# Exploring substitutions in a minibinder against ArdA

The target is the bacterial antirestriction protein ArdA.

Target sequence: MPRSLKDDVISTAESFAANFADRGNFDFSVESLRPLDDLLDEISDFVTDDEHLDSVCSMAGCYIFEVARRNYGGEYYWAAEKEQPVLITGEPAFSISIFAFDKVRGRLANGSEDDIPFYFEGYVQAVEEGKKTGYNATIV

Starting binder: MKLSPSAQIFIYLYIKSDPELDLRFKEYLRKSGKDKPEAFREFLEENREELEEIITEVASEDFFFRIERR

Predicted starting complex, target first:
């Protein structure tokens, strides 16, 4: 049976959390994004070609997605123009979108300037603003 | 050896966590002059007997699903 996009994201995130349990307590809490960021930093000198980069974007990106979805809700869609999933939180009242694969790619390319916990704080702030005012945004 | 990119990353972290293996890999990398993923794959093959248990653990499966295009 073909799996849905949501099932694929969940399964990938759970596999990451289980396989890398020795590197952090990947319990899908917001706090777990710190050990995720540390892991990305540690492997950044190894992940230098497209094949490894795609794998890490998938693994870590799905984990970030599930941290967001489990704590703040949302639905997955396939963003054909970017060839990756998007999570949209708040529908129908408001719409806050994230592209976690892009953020992992940026973290690996740019280093600590693209700190994942810092990025996630921006997402949380946008969701809280959406709840208050109906604010909509794509968090980049 | 045909390890998925995810399995290679897993073993890379394993090597880095062991001070003796980390030192040996860094010395190999320096002498080889190759990029890190290539040197890593060569290092695994040259030390296959020593690393057989961890290699075997990850080689028989894909650790991670990949997100398929829609």
């Amino acid at each position: 049976m073909p799996r849905s996009l949501k099932d694929d994201v969940i399964s990938t995130a759970e596999s990451f959390a289980a396989n890398f349990a020795d590197r952090g307590n990947f319990d899908f809490s917001v706090e777990s994004l710190r050990p995720l960021d540390d892991l990305l930093d540690e492997i950044s000198d190894f992940v230098t070609d497209d094949e490894h980069l795609d794998s890490v974007c998938s693994m870590a990106g799905c984990y970030i997605f599930e941290v967001a979805r489990r704590n703040y809700g949302g639905e997955y869609y396939w963003a054909a123009e970017k060839e990756q999933p998007v999570l949209i939180t708040g529908e129908p009242a408001f719409s806050i979108s994230i592209f976690a694969f892009d953020k992992v790619r940026g973290r690996l390319a740019n280093g600590s300037e693209d700190d994942i916990p810092f990025y996630f704080e921006g997402y949380v702030q946008a969701v809280e603003e959406g709840k208050k005012t109906g604010y909509n945004a794509t968090i980049v | 050896m045909k390890l998925s990119p995810s399995a290679q990353i897993f073993i890379y972290l394993y090597i880095k966590s062991d001070p003796e293996l980390d030192l040996r890999f860094k010395e190999y990398l320096r002498k080889s002059g190759k990029d890190k993923p290539e040197a890593f794959r060569e290092f695994l093959e040259e030390n296959r007997e020593e690393l057989e248990e961890i290699i075997t653990e990850v080689a028989s499966e894909d650790f991670f699903f990949r997100i398929e295009r829609r």

None of these binders was made or tested, so every structure and outcome here is a computed prediction.

## Leu13→Pro/Phe40→Leu

How does Leu13→Pro/Phe40→Leu compare with the starting binder, our baseline?

It ranks far worse, and no reliable pose emerges. Originally, Leu13 in helix 1 nestles among the target's Phe20, Arg23, Leu39, Glu42 and Ile43, while Phe40 in helix 3 meets target Phe46. Proline may disrupt the helix, but this trial cannot separate the substitutions.

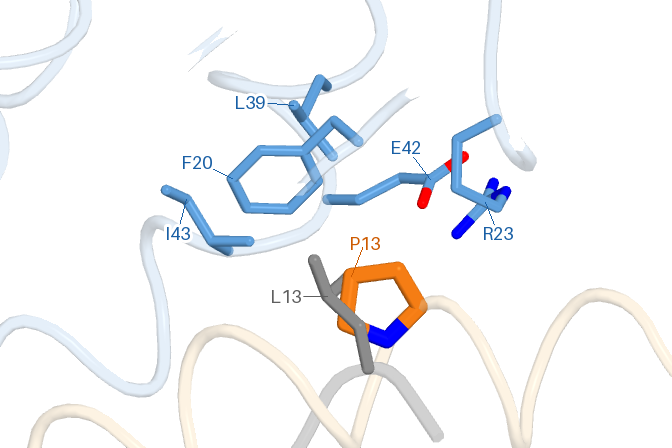
Leu13→Pro near target Phe20, Arg23, Leu39, Glu42 and Ile43, with the old side chain gray, the new one orange and target residues blue. Each close-up shows one of several predicted models, with close polar atoms joined by dashes; the discussion ignores those that don't recur across predictions.

## Ser6→Pro

What does Ser6→Pro do near the start of helix 1?

The ranking hardly moves. Proline gives up serine's hydrogen bond to target Ser55 but touches both Ser55 and Met59. A helix's first turn often tolerates proline, which may apply here.

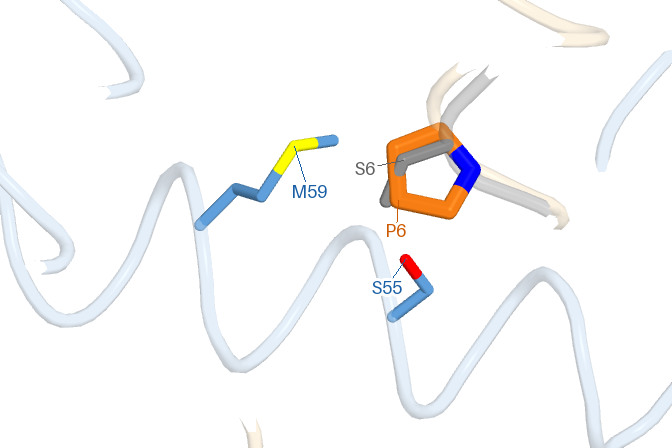
Ser6→Pro beside target Ser55 and Met59.

## Phe64→Gly/Arg70→Phe

How does the binder's tail loop respond to Phe64→Gly/Arg70→Phe?

The design ranks about the same. Glycine loses the contact with target Met59. Phe70 lies against the target's Arg3, Leu5 and Asp8, without arginine's hydrogen bonds or salt bridge. Binder Phe63 gains target Phe20, so gains and losses may cancel.

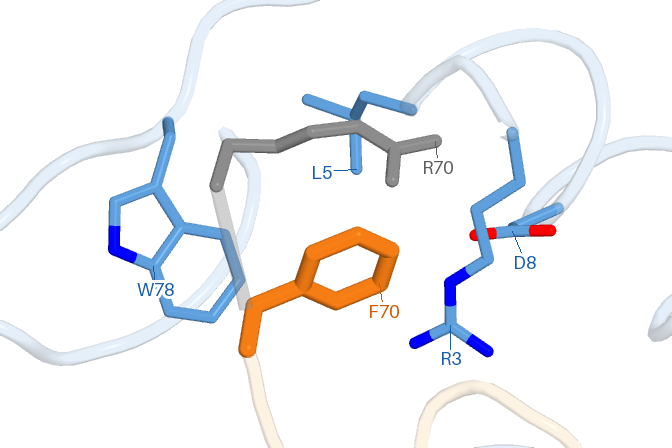
Arg70→Phe near target Arg3, Leu5, Asp8 and Trp78, with the old binder overlaid on the new pose.

## Lys36→Ile

What follows from Lys36→Ile in helix 3?

It ranks better and becomes the baseline. Isoleucine still rests on the target's Asp45 and Phe46, although lysine's salt bridge to Asp45 is gone. A nonpolar neighbor for that aromatic ring may be worth more than the charge pair.

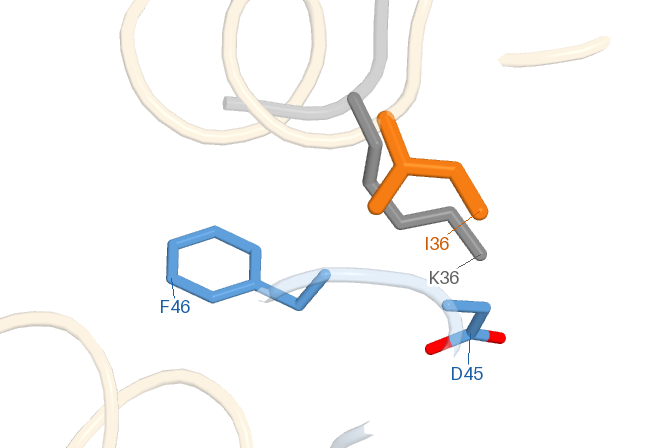
Lys36→Ile beside target Asp45 and Phe46.

## Ile9→Val/Glu61→Lys

Where does Ile9→Val/Glu61→Lys leave the design?

The pair ranks better, and both are carried forward. In helix 1, the smaller valine keeps the target's Ile43 and Phe46, trading Val47 and His52 for Phe20. Loop residue 61 only grazes target Asn19 before and after. Valine's fit or the charge reversal near an acidic target could be responsible.

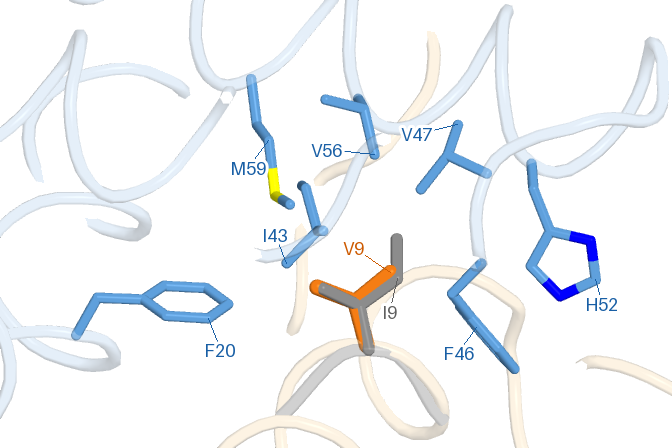
Ile9→Val among target Phe20, Ile43, Phe46, Val47 and His52.

## Ser6→Val

Does Ser6→Val change the ranking?

Not appreciably. Valine replaces the hydrogen bond to target Ser55 with packing against Phe20, Ser55 and Met59. Binder Val9 meanwhile loses target Phe20, so contact may simply be redistributed along the helix.

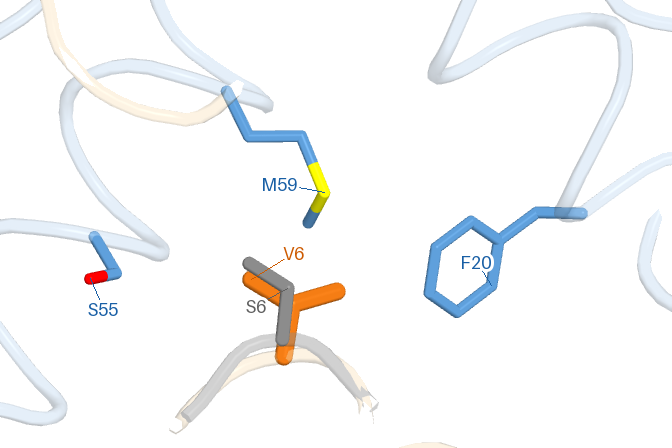
Ser6→Val with target Phe20, Ser55 and Met59.

## Phe65→Leu

What comes of Phe65→Leu in the tail?

It ranks about level with the baseline. Phenylalanine only brushes the target's Asp54, Ser55 and Ser58, and leucine is similarly loose beside Ser55 and Met59. In this pose there seems little to lose.

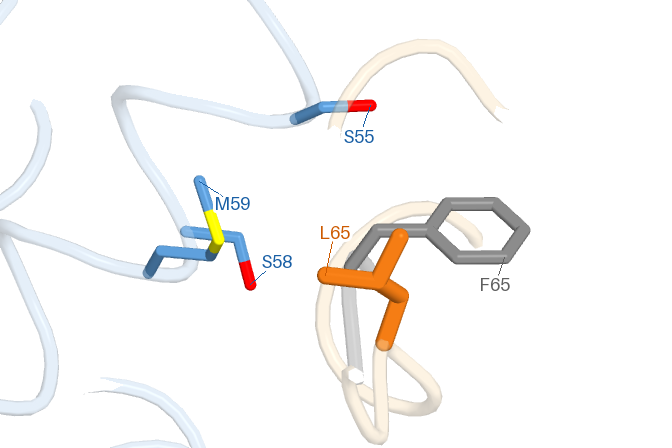
Phe65→Leu near target Ser55, Ser58 and Met59.

## Ser6→Lys

How does Ser6→Lys fare?

This design ranks worse. Lysine reaches the target's Ser55 and Met59 without serine's hydrogen bond. Proline and valine also lost that bond, at no evident cost, so the likelier problem is a long, charged side chain beside nonpolar methionine.

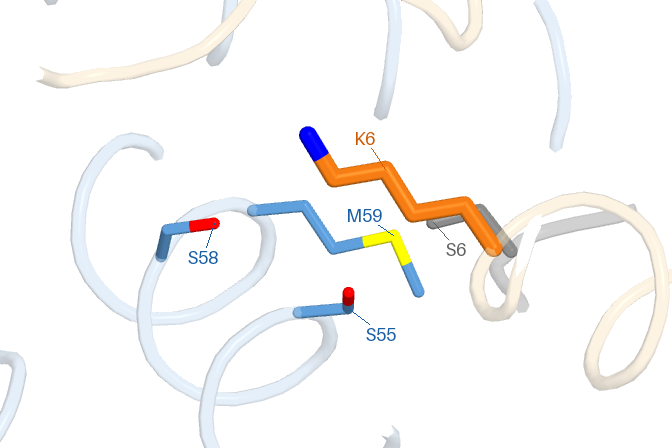
Ser6→Lys beside target Ser55, Ser58 and Met59.

## Pro5→Arg/Phe63→His

What happens with Pro5→Arg/Phe63→His, in helix 1 and the tail?

The result ranks far worse. Arg5 retains the target's Glu51 and His52 and adds a salt bridge to Glu51. His63, however, leaves the target's Asn19 and Phe20 and merely skims Ser15. Losing phenylalanine's hydrophobic packing is a plausible cause, though arginine may contribute.

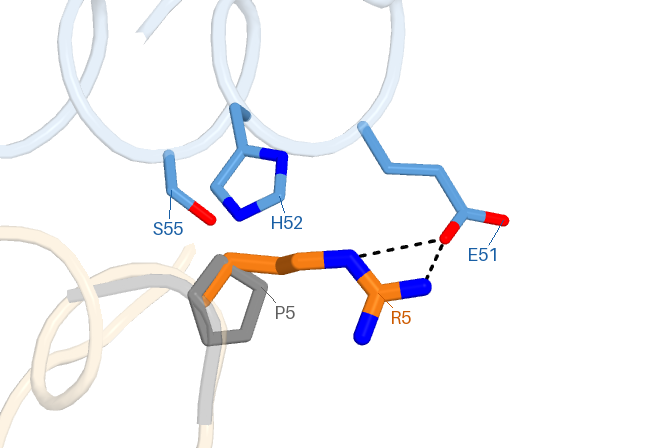
Pro5→Arg near target Glu51, His52 and Ser55.

## Phe64→Gly

What does Phe64→Gly do alone?

It ranks better and joins the baseline. Position 64 gives up its contact with target Ser11, but binder Phe63 gains target Met59, and binder Phe65 settles against target Arg3 and Asp8. Glycine's flexibility may let its neighbors seat themselves. Its earlier, neutral showing came with Arg70→Phe and a different baseline, either of which could have masked a benefit.

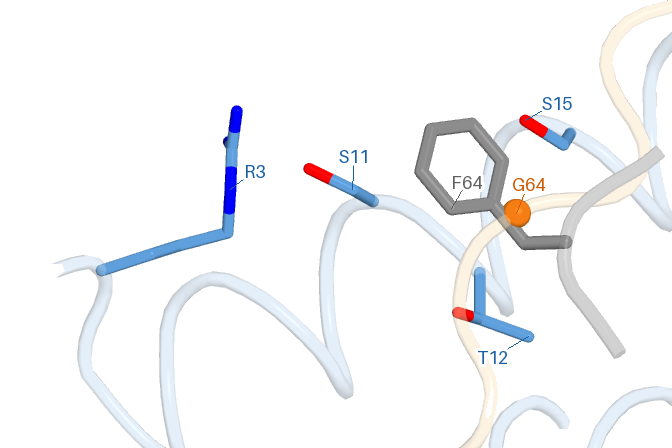
Phe64→Gly with target Arg3, Ser11, Thr12 and Ser15.

## Ser6→Pro/Gln8→Thr

How does helix 1 take Ser6→Pro/Gln8→Thr?

Together they rank worse. Position 6 keeps target Met59, while Thr8 retains target Phe46 but loses glutamine's packing and hydrogen bond with His52. Since Ser6→Pro was neutral on an earlier baseline, suspicion falls on threonine's shorter reach.

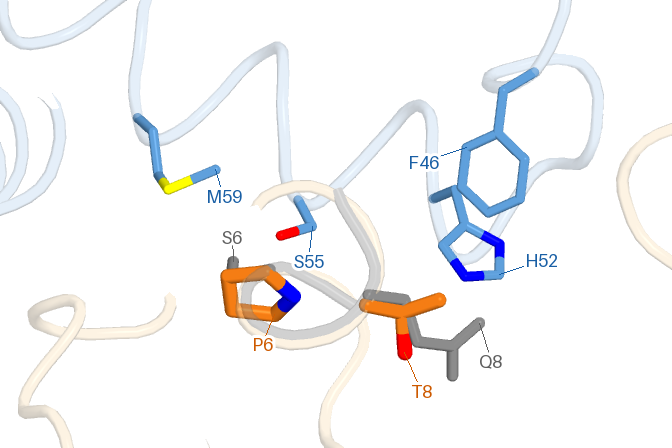
Ser6→Pro/Gln8→Thr beside target Phe46, His52, Ser55 and Met59.

## Phe10→Trp/Arg70→Leu

What is the effect of Phe10→Trp/Arg70→Leu?

The ranking is essentially unchanged. In helix 1, tryptophan preserves contact with target Phe20 and adds a hydrogen bond to the backbone of Asn19. At the tail's end, leucine forfeits the salt bridge to target Asp8. These effects may offset each other, or both may be small.

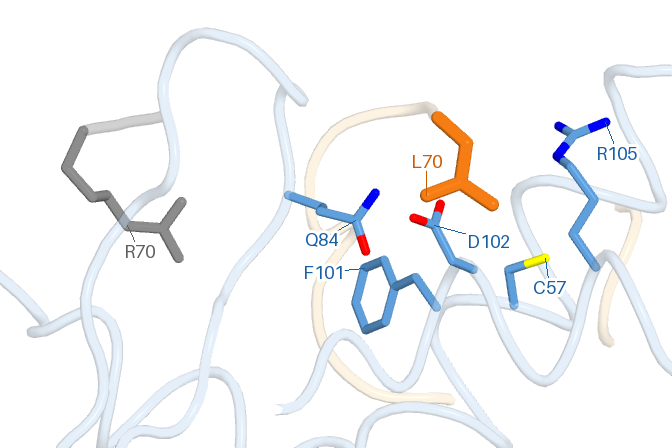
Arg70→Leu with target Cys57, Gln84, Phe101, Asp102 and Arg105, the old binder overlaid on the new pose.

## Phe63→Leu

Where does Phe63→Leu rank?

Worse than the baseline. Phenylalanine spans the target's Asn19, Phe20 and Met59, whereas leucine keeps only Asn19. Binder Phe65 also slips off target Arg3, Asp8 and Ser11 toward Thr12. Together with the histidine variant, this suggests that a large, nonpolar ring anchors the loop.

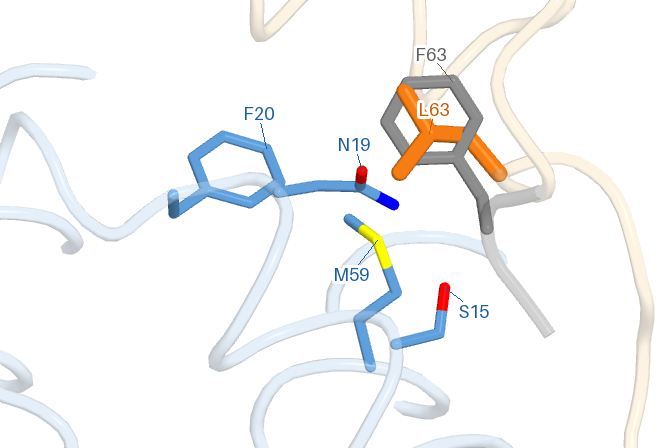
Phe63→Leu among target Ser15, Asn19, Phe20 and Met59.

## Ser17→Asp

Does Ser17→Asp in helix 1 make a difference?

The design ranks much as before. Aspartate turns a glancing contact with target Arg23 into a salt bridge, while binder Lys16 loses its hydrogen bond to the backbone of target Glu42. That trade, or competition from water, may leave little net gain.

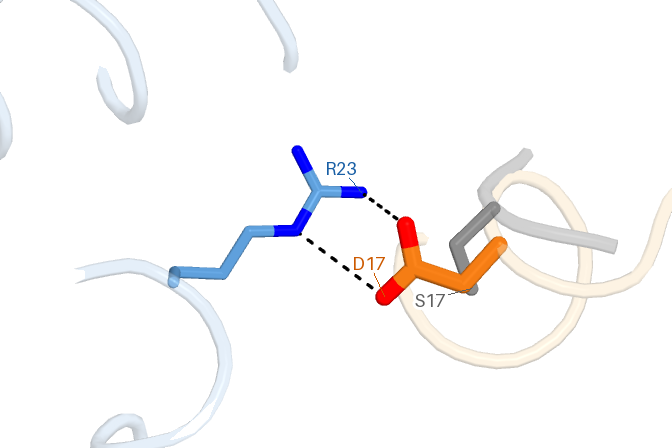
Ser17→Asp beside target Arg23.

## Ile15→Val

What about Ile15→Val, in the same helix?

It leaves the ranking about where it was. Neither side chain makes lasting contact with the target, so trimming one carbon probably changes little at the interface.

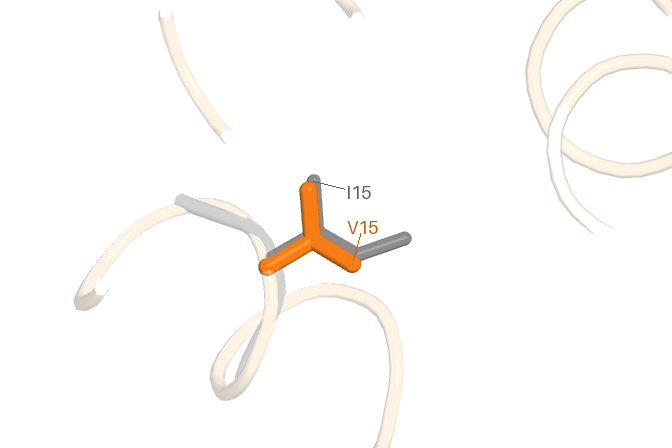
Ile15→Val, with no target residue near enough to show.

## Phe40→Leu

How does Phe40→Leu fare by itself?

It roughly ties with the baseline. Leucine meets target Phe46 as phenylalanine does, so a ring seems unnecessary here. This points to Leu13→Pro as the likely trouble in the first trial, although the baseline has since changed.

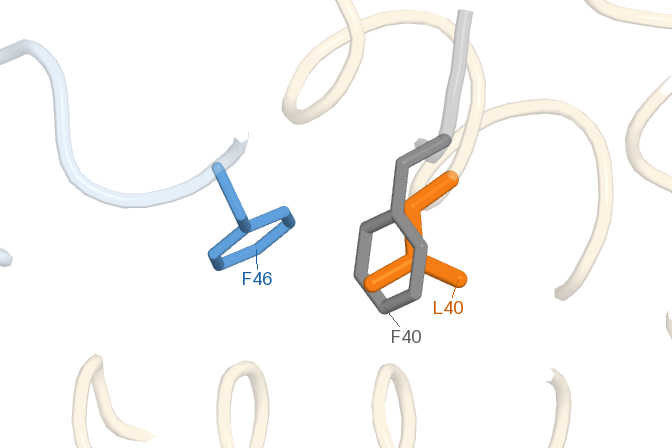
Phe40→Leu beside target Phe46.

## Gln8→Ser/Ile67→Leu

What results from Gln8→Ser/Ile67→Leu?

The combination ranks worse. Ser8 loses target His52, as threonine did, and binder Pro37 loses target Phe46. In the tail, Leu67 keeps the target's Asp8, Pro85 and Phe101 but not Cys62. The repeated loss of His52 is suggestive, though neither substitution is isolated.

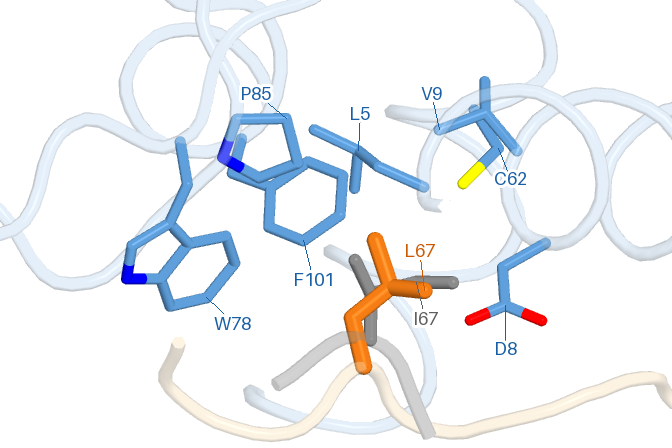
Ile67→Leu among target Asp8, Cys62, Trp78, Pro85 and Phe101.

## Leu13→Phe/Arg69→Tyr

How does Leu13→Phe/Arg69→Tyr compare?

It ranks far worse. Phe13 occupies leucine's site but loses the backbone hydrogen bond to target Arg23, and Tyr69 in the tail scarcely reaches target Trp78, where arginine rested. Binder Lys16 loses its bond to target Glu42, and binder Phe63 leaves target Phe20. The bulkier ring at 13 may displace its neighbors, but tyrosine could share the blame.

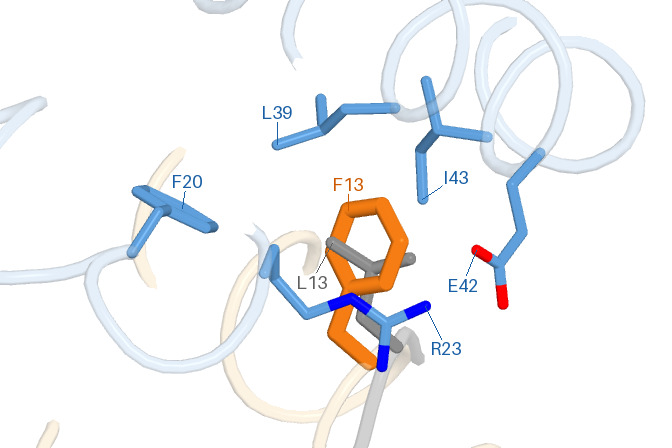
Leu13→Phe among target Phe20, Arg23, Leu39, Glu42 and Ile43.

## Phe10→Lys

What does Phe10→Lys do to the design?

The substitution ranks worse. Lysine still touches target Phe20, and adds a salt bridge to Asp22 and a hydrogen bond to the backbone of Asn19. Binder Asp62, however, loses its backbone bond to that asparagine. The new polar contacts apparently cannot replace the aromatic packing that phenylalanine and tryptophan both offer.

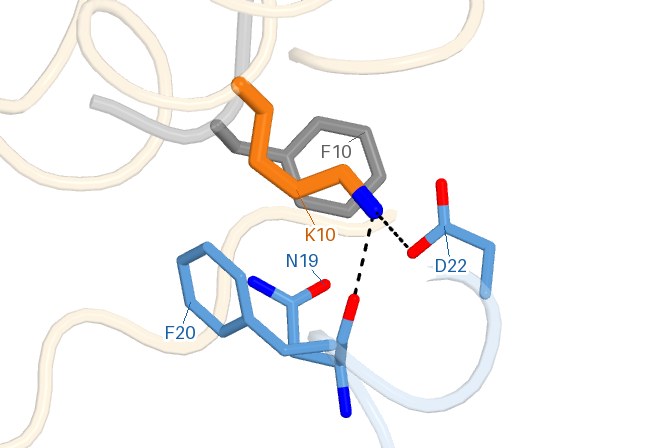
Phe10→Lys beside target Asn19, Phe20 and Asp22.

## Ile9→Val/Lys36→Ile/Glu61→Lys/Phe64→Gly

The best design carries these four substitutions. It ranks far better than the starting binder, and its interface is predicted with confidence.

Final binder: MKLSPSAQVFIYLYIKSDPELDLRFKEYLRKSGKDIPEAFREFLEENREELEEIITEVASKDFGFRIERR

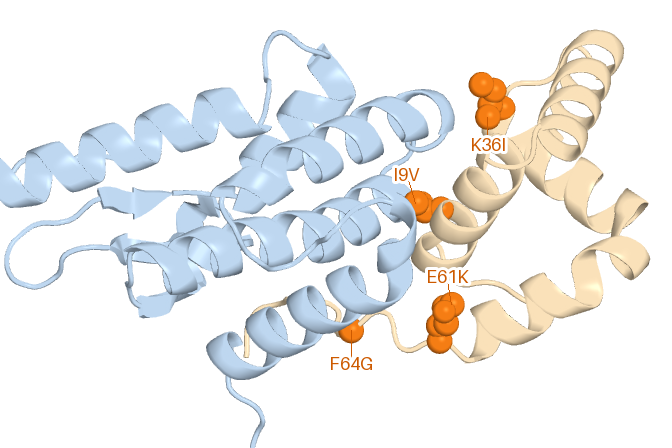
The final complex, with the target pale blue, the binder pale orange and the side chains that differ from the start as orange spheres.

## What ArdA wants from a binder

The predictions favor a helix that lays nonpolar side chains across the target's Phe20, Leu39, Ile43 and Phe46. On the binder, that means moderately sized aliphatic residues at 9 and 13 and an aromatic ring at 10. Around them, binder Gln8, Tyr12 and Lys16 have the reach to hydrogen-bond with target His52, Asp45 and Glu42, respectively. Nonpolar residues at binder positions 36, 37 and 40 further cover target Phe46.

In the tail, the models prefer phenylalanine at 63, against target Phe20 and Met59, followed by a flexible glycine. Binder Phe65 and Ile67 then pack around target Asp8, while Arg69 rests on target Trp78.

The predictions disfavor lysine at binder positions 6 and 10 and leucine at 63. Paired substitutions also caution, less directly, against proline or extra bulk at 13, shorter side chains at 8 and histidine at 63. No trial that adds a salt bridge ranks better, so well-fitted nonpolar packing looks like the more promising route to stronger predicted binding.